Client: The target is a DUF2961 domain-containing protein.

Target sequence: MSPARKDYTPSVRPRARREQGQRRLTPNYPDPSEVKHLWVSEGYQNTAPHALVTPSTGRRLRVIRVRVHQLAADGHHFCEVYFGGSVNIGARPGKAVDYLRIPNLGTGETRTWGRGAGPLGEKNEPLSYRFTAAPSTSHKFIIEYTEER

Starting binder: MSEKEKIFKNFFDFEKRRMEHDKKQLKGESPEERKELIKEKYKSAKKNWKKKKKRYGFSDEQLEILLEYFRKFFQ

Backbone model:
Amino acid sequence: MSPARKDYTPSVRPRARREQGQRRLTPNYPDPSEVKHLWVSEGYQNTAPHALVTPSTGRRLRVIRVRVHQLAADGHHFCEVYFGGSVNIGARPGKAVDYLRIPNLGTGETRTWGRGAGPLGEKNEPLSYRFTAAPSTSHKFIIEYTEER
Amino acid sequence: MSEKEKIFKNFFDFEKRRMEHDKKQLKGESPEERKELIKEKYKSAKKNWKKKKKRYGFSDEQLEILLEYFRKFFQ
Repeated sequence: MSPARKDYTPSVRPRARREQGQRRLTPNYPDPSEVKHLWVSEGYQNTAPHALVTPSTGRRLRVIRVRVHQLAADGHHFCEVYFGGSVNIGARPGKAVDYLRIPNLGTGETRTWGRGAGPLGEKNEPLSYRFTAAPSTSHKFIIEYTEER
Repeated sequence: MSEKEKIFKNFFDFEKRRMEHDKKQLKGESPEERKELIKEKYKSAKKNWKKKKKRYGFSDEQLEILLEYFRKFFQ
């Protein structure tokens, strides 16, 4: 009864009968060992779009967590996170991931989803960000994600 | 429009677009799978919106506007 994982099990209508919160007419969630982590400092101080992470060829990014904090005090900032490359359109329809207000000091701003519930990009589509007004400091981004076919 | 009202408007506009993205992701799922995914997305969104209500200074009425929009959008 396990949940095997996941796997594990499933499912299931007939297979399962699924008693309460298990699987298998539920979405498959990635194994925790498949979660990838990106930790990156970004020094851009403009409102242009910038890519944070690009998936492997043929893969789609599923976001689990986005965290951002500023590296020196510069007041509150806003950051749009979205799917799409360097096109200067910002977070626009159908591609938005989150709108983050980055606090002046402290641990930053975070959004988290369950591993299978986060937003999913298109194949080869990067996860990008832009600031809505030019900051005067650098930022640290921490992204947890998976790559799905 | 006040600064707090501008912040909520921009947040809500962005969240509408995020929900459009979620709806696209649900295409192709069976009705039962879609129902379960919507429950998870609602739980995730509600948690985020309660946190952001506190951090961004939204009112209870503004939080209810977000929640009601979600319910109607995913009916």

Consultant: All structures and outcomes here are computed predictions, not laboratory measurements.

Client: What does Q25K, in the binder's first helix, do?

Consultant: The starting design has no reliable placement on the target, so Gln25 has no assignable partners. Predicted binding is reduced. The variant is also unplaced, leaving no contacts to explain why.

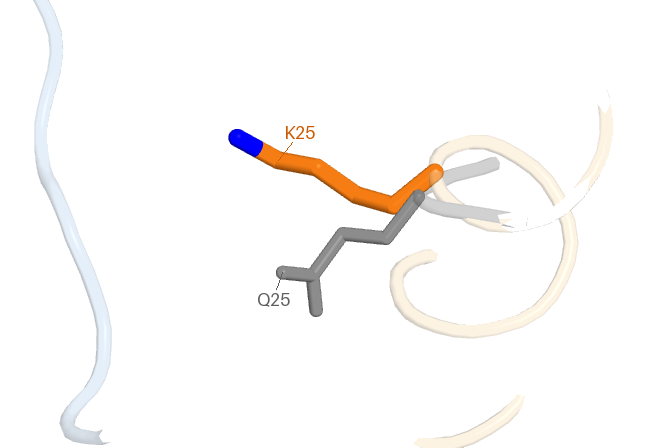
Q25K, with the old binder overlaid on the new pose, shows the old side chain gray and the new orange; target residues, otherwise blue, are too distant to appear. The close-ups each come from a single predicted structure, whose polar contacts are dashed; the text follows the consensus of the predictions, so the two can differ.

Client: What about F14Y in the first helix with E32P in the second?

Consultant: Neither original residue has known partners. The pair is expected to hurt, and where the binder sits remains uncertain.

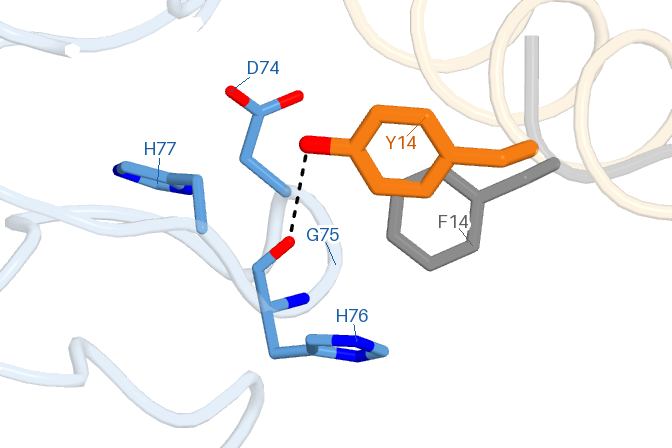
F14Y, with the old binder overlaid on the new pose, near target Asp74, His76 and His77.

Client: And E33I with K52M, both in the second helix?

Consultant: Again there are no starting contacts to describe. This variant is predicted to bind worse and finds no convincing position, so the starting design stays the parent.

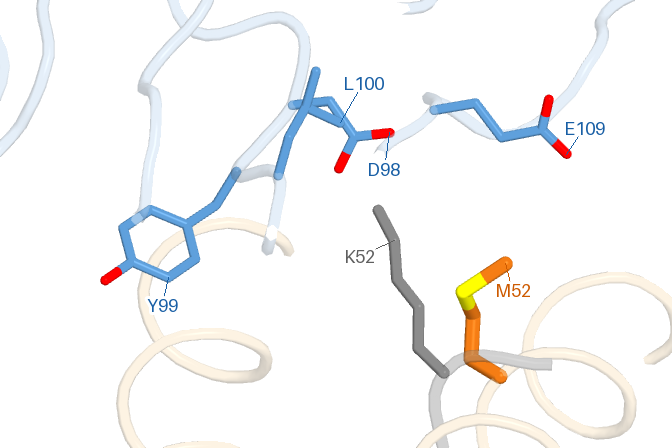
K52M beside target Asp98, Tyr99 and Glu109.

Client: What happens with K52R alone?

Consultant: Lys52 has no defined contacts in the parent. The modelled interface improves greatly, making this the new parent. Arg52 forms salt bridges with target Asp98 and Glu109, rests against Glu109 and hydrogen-bonds to the Tyr99 backbone. Both side chains are positive, but arginine's broad guanidinium group probably joins these partners more effectively.

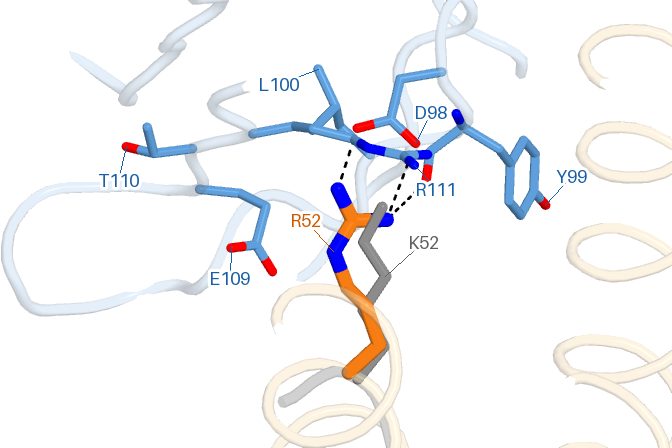
K52R with target Asp98, Tyr99 and Glu109.

Client: The next step combines E32R and K39Q in the second helix.

Consultant: Glu32 only grazes target Arg23, and Lys39 has no lasting contact. Predicted binding is improved, and both changes carry forward. Neither new residue holds onto the target, and binder Tyr56 loses a hydrogen bond to target Glu109, so the contacts don't explain the gain.

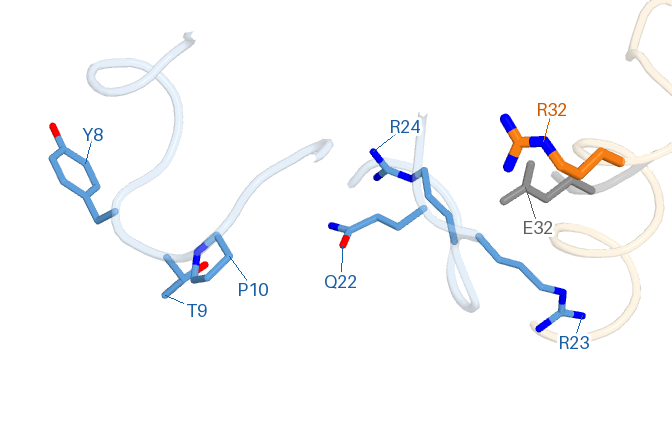
E32R with target Gln22, Arg23 and Arg24.

Client: How does Y56F, in the same helix, fare?

Consultant: Tyr56 hydrogen-bonds to the backbone of target Arg101 and lies against Arg101 and Glu109. The modelled interface deteriorates. Phe56 touches target Phe78, Tyr99, Leu100 and Arg101, but that packing apparently cannot replace the hydroxyl's bond. Binder Asn10 also loses its hydrogen bond to target Tyr99.

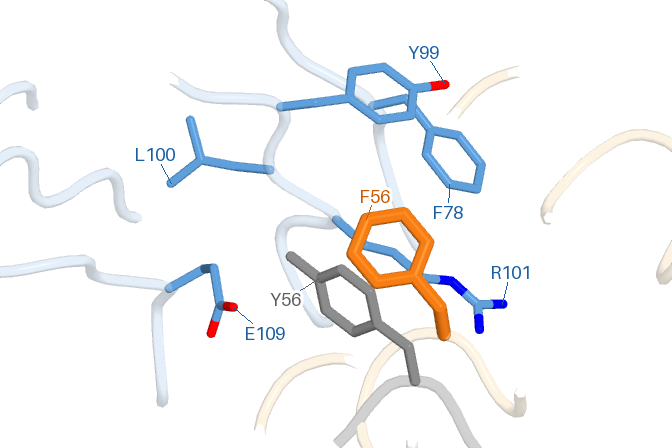
Y56F among target Phe78, Tyr99, Arg101 and Glu109.

Client: What about R52Q?

Consultant: Arg52 links target Asp98, Glu109 and the Tyr99 backbone. Predicted binding is sharply reduced, and the binder no longer has a dependable placement. Glutamine is shorter and neutral, so losing the salt bridges is the likely cause.

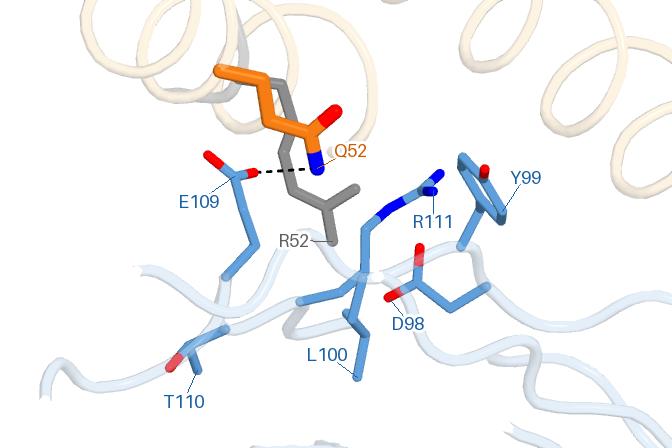
R52Q near target Asp98, Tyr99 and Glu109.

Client: Suppose D13A, R18Q and Y56F come together.

Consultant: In the first helix, Asp13 has no regular partner, while Arg18 lies against target Ala96 and Val97, near the like-charged Arg111. Binder Tyr56 bonds to the target's Arg101 backbone. The combination is expected to hurt badly. No clear pose remains, and the blame cannot be divided among the changes.

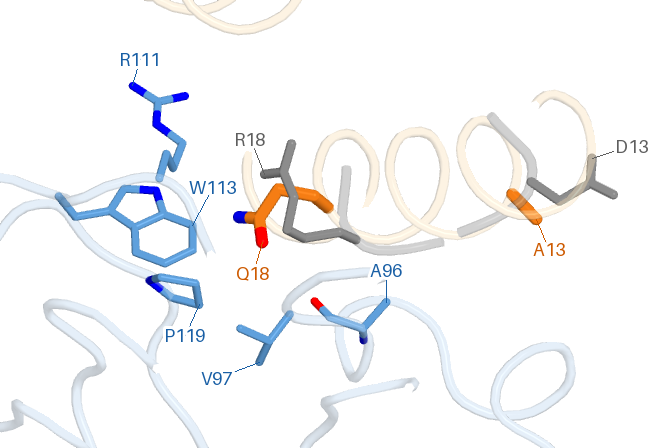
R18Q and D13A with target Ala96, Val97 and Arg111.

Client: And D13A with F14M?

Consultant: Asp13 is free of stable contacts, whereas Phe14 presses on target Glu80, Ala96, Asp98 and Tyr99. The variant is predicted to bind far worse. Met14 keeps those partners except Asp98. Losing the ring may matter, but so may removing Asp13's charge.

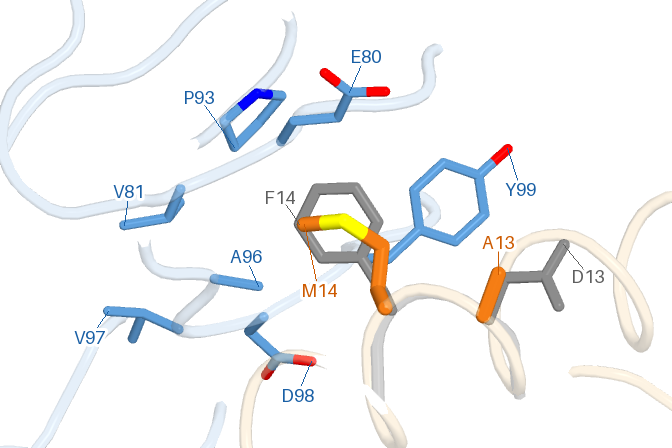
F14M and D13A with target Glu80, Ala96, Asp98 and Tyr99.

Client: What if F14M comes with N10F instead?

Consultant: Asn10, a helical turn from Phe14, touches and hydrogen-bonds to target Tyr99, which Phe14 also contacts. The modelled interface deteriorates severely. Phe10 meets target Ile89 and Tyr99 without that bond, and Met14 touches Ala96, Asp98 and Tyr99 but misses Glu80. The lost hydrogen bond may contribute, though this step doesn't isolate it.

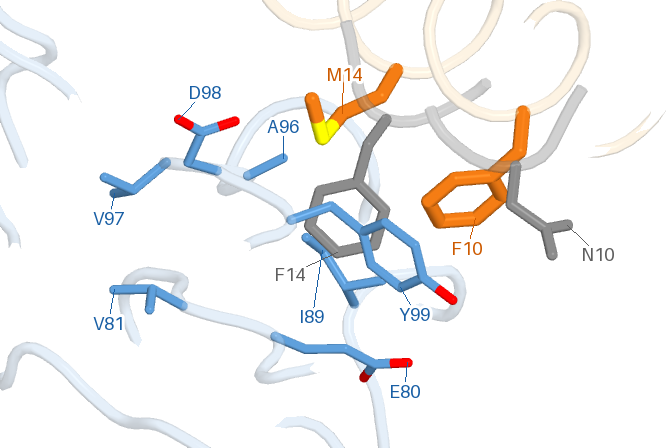
F14M and N10F near target Glu80, Ile89 and Tyr99.

Client: How about R52N with R55H?

Consultant: Arg52 pairs with target Asp98 and Glu109. Binder Arg55, a turn along, also pairs with Glu109 and bonds to the target's Gly108 backbone. Predicted binding is greatly reduced, with no trustworthy pose. These shorter, largely uncharged replacements probably cannot hold the acidic patch.

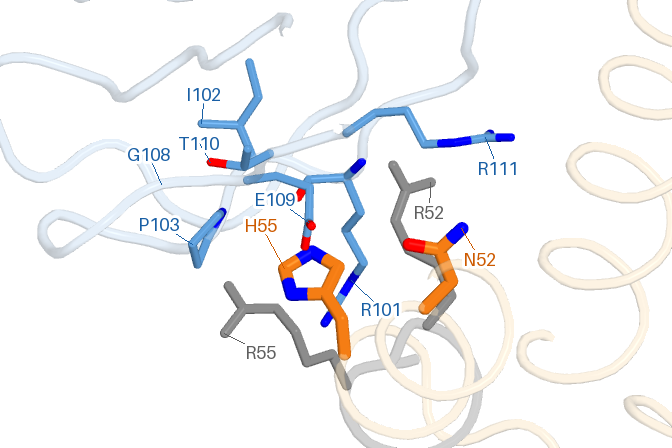
R52N and R55H, overlaid on the parent's pose, with target Arg101, Gly108 and Glu109.

Client: What does R17H do in the first helix?

Consultant: Arg17 leans on target Pro93. The change is expected to hurt considerably. His17 still touches Pro93, so local contacts explain little, although elsewhere binder Glu15 loses its salt bridge to target Arg111.

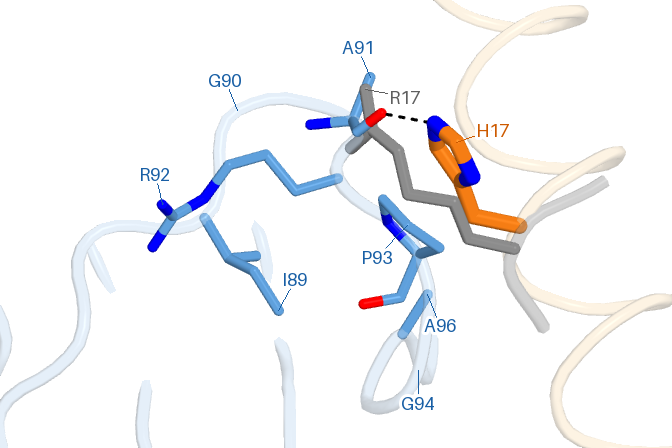
R17H beside target Ile89, Gly90 and Pro93.

Client: And L37N with R52K, in the second helix?

Consultant: Leu37 just brushes target Gly116, while Arg52 bridges Asp98 and Glu109. This pair is predicted to bind much worse. The binder shifts, and Asn37 has no persistent partner. Lys52 keeps the target Asp98 salt bridge and Tyr99 backbone bond but merely touches Glu109. That fits a preference for arginine, though L37N may contribute.

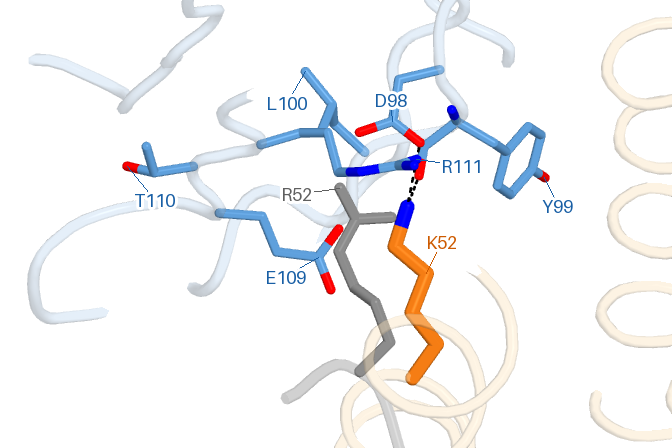
R52K with target Asp98, Tyr99 and Glu109.

Client: The next step combines F14M, K47R and R55A.

Consultant: Phe14 sits against target Glu80, Ala96, Asp98 and Tyr99. Binder Lys47 has no lasting contact, and Arg55 engages target Gly108 and Glu109. The modelled interface improves, and this becomes the parent.

Met14 trades target Asp98 for Ile89, Arg47 stays unengaged, and Ala55 only skims target Arg101 and Glu109. Binder Tyr56 gains a bond to the target's Tyr99 backbone, while Arg52 loses its Glu109 salt bridge. A smaller residue at 55 might let Tyr56 settle better, but no single change can be credited, especially as F14M also appears in losing pairs.

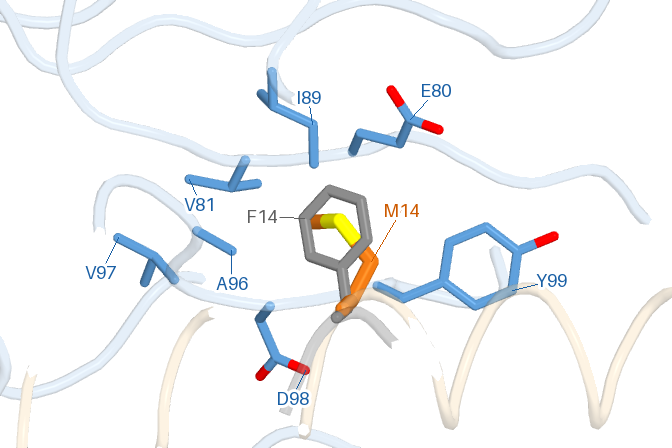
F14M among target Glu80, Ile89, Ala96 and Tyr99.

Client: What does Y56F do in this parent?

Consultant: Tyr56 now hydrogen-bonds to the backbones of target Tyr99 and Arg101. Predicted binding is strongly reduced. Phe56 touches both but cannot make those bonds, which again suggests that the hydroxyl matters.

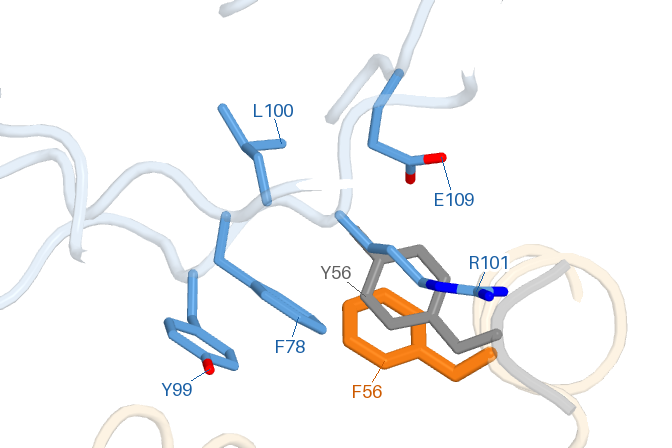
Y56F beside target Tyr99, Leu100 and Arg101.

Client: What about N10F, R18Q and E64Q together?

Consultant: Asn10 bonds to target Tyr99, and Arg18 lies along target Ala96, Val97, Trp113 and Pro119. Glu64, in the binder's third helix, has no regular partner. The set is expected to hurt greatly, leaving no reliable placement. Disrupted first-helix contacts are a plausible cause.

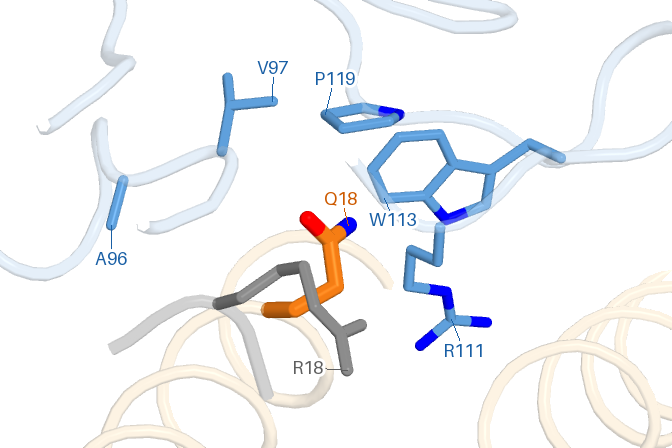
R18Q with target Ala96, Val97, Trp113 and Pro119.

Client: And N10F by itself?

Consultant: Asn10 both touches and hydrogen-bonds to target Tyr99. The variant is predicted to bind far worse. Phe10 contacts target Ile89 and Tyr99, but the binder moves, separating its Ile7, Phe11 and Met14 from target Phe78, Tyr99 and Glu80, respectively. A bulky ring seems poorly suited to replacing this small polar contact.

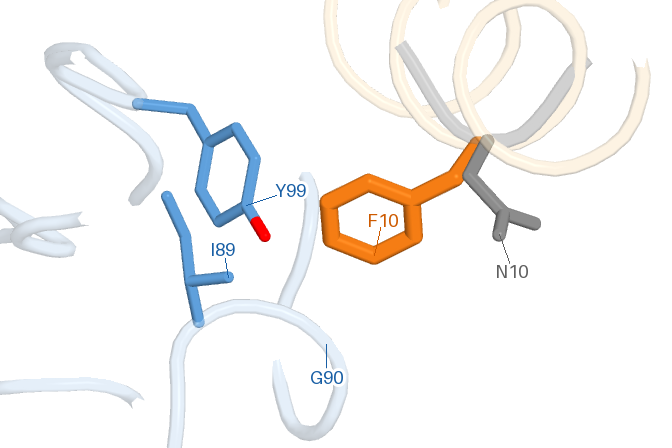
N10F, with the old binder overlaid on the new pose, near target Ile89, Gly90 and Tyr99.

Client: How does H21K with Y56F fare?

Consultant: His21, in the first helix, rests on target Pro119 and bonds to the Leu120 backbone, while Tyr56 bonds to the target backbone at Tyr99 and Arg101. The modelled interface deteriorates sharply, and the pose becomes uncertain. Y56F alone is already damaging, so the effect of H21K is unresolved.

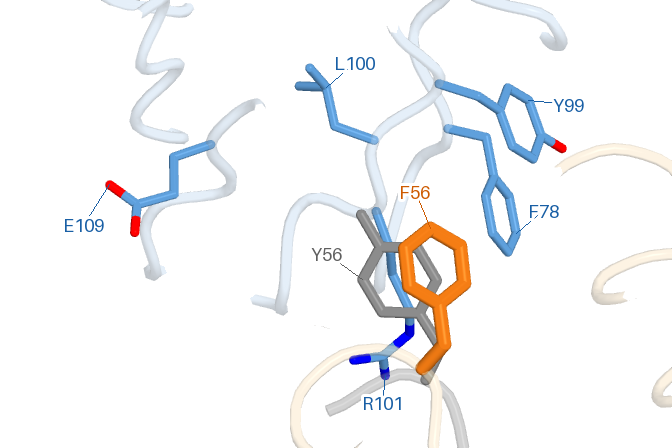
Y56F near target Phe78, Tyr99 and Arg101.

Client: Which design comes out best overall?

Consultant: The one carrying F14M, E32R, K39Q, K47R, K52R and R55A. It has a confidently modelled interface and is predicted to bind far better than the start.

Final binder: MSEKEKIFKNFFDMEKRRMEHDKKQLKGESPRERKELIQEKYKSAKRNWKKRKKAYGFSDEQLEILLEYFRKFFQ

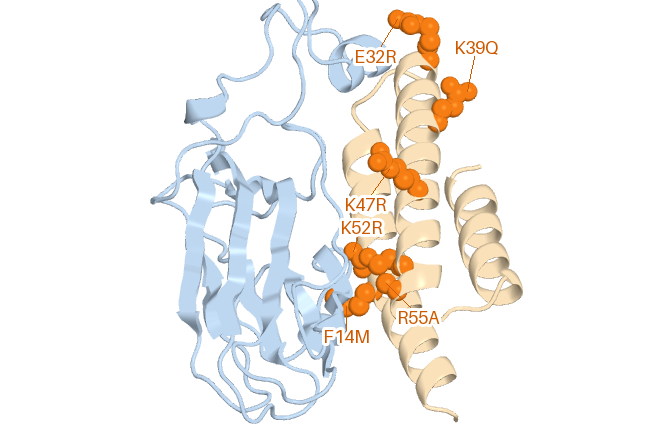
The whole final complex, with the target pale blue, the binder pale orange and side chains that differ from the start as orange spheres.

Client: What does this target want from a binder?

Consultant: The predictions favor two helices engaging the target's strand from Val97 to Arg101 and nearby loops. On the second helix, they favor arginine at 52, reaching target Asp98 and the Tyr99 backbone, and tyrosine at 56, whose hydroxyl bonds to that strand's backbone.

On the first helix, they favor small, polar Asn10 against target Tyr99, and Arg17, which in the final model bonds to the backbones of target Ile89 and Gly90. Binder Ile7, Phe11 and Met14 supply hydrophobic packing, while Arg18 and His21 cover target Pro119, though none of these is tested alone.

The changes to avoid are glutamine at 52, histidine at 17 and phenylalanine at 10 or 56. Lysine at 52 also falls short, so positive charge alone appears insufficient there. At 10 and 56, the predictions favor keeping hydrogen bonds over making the side chain more hydrophobic.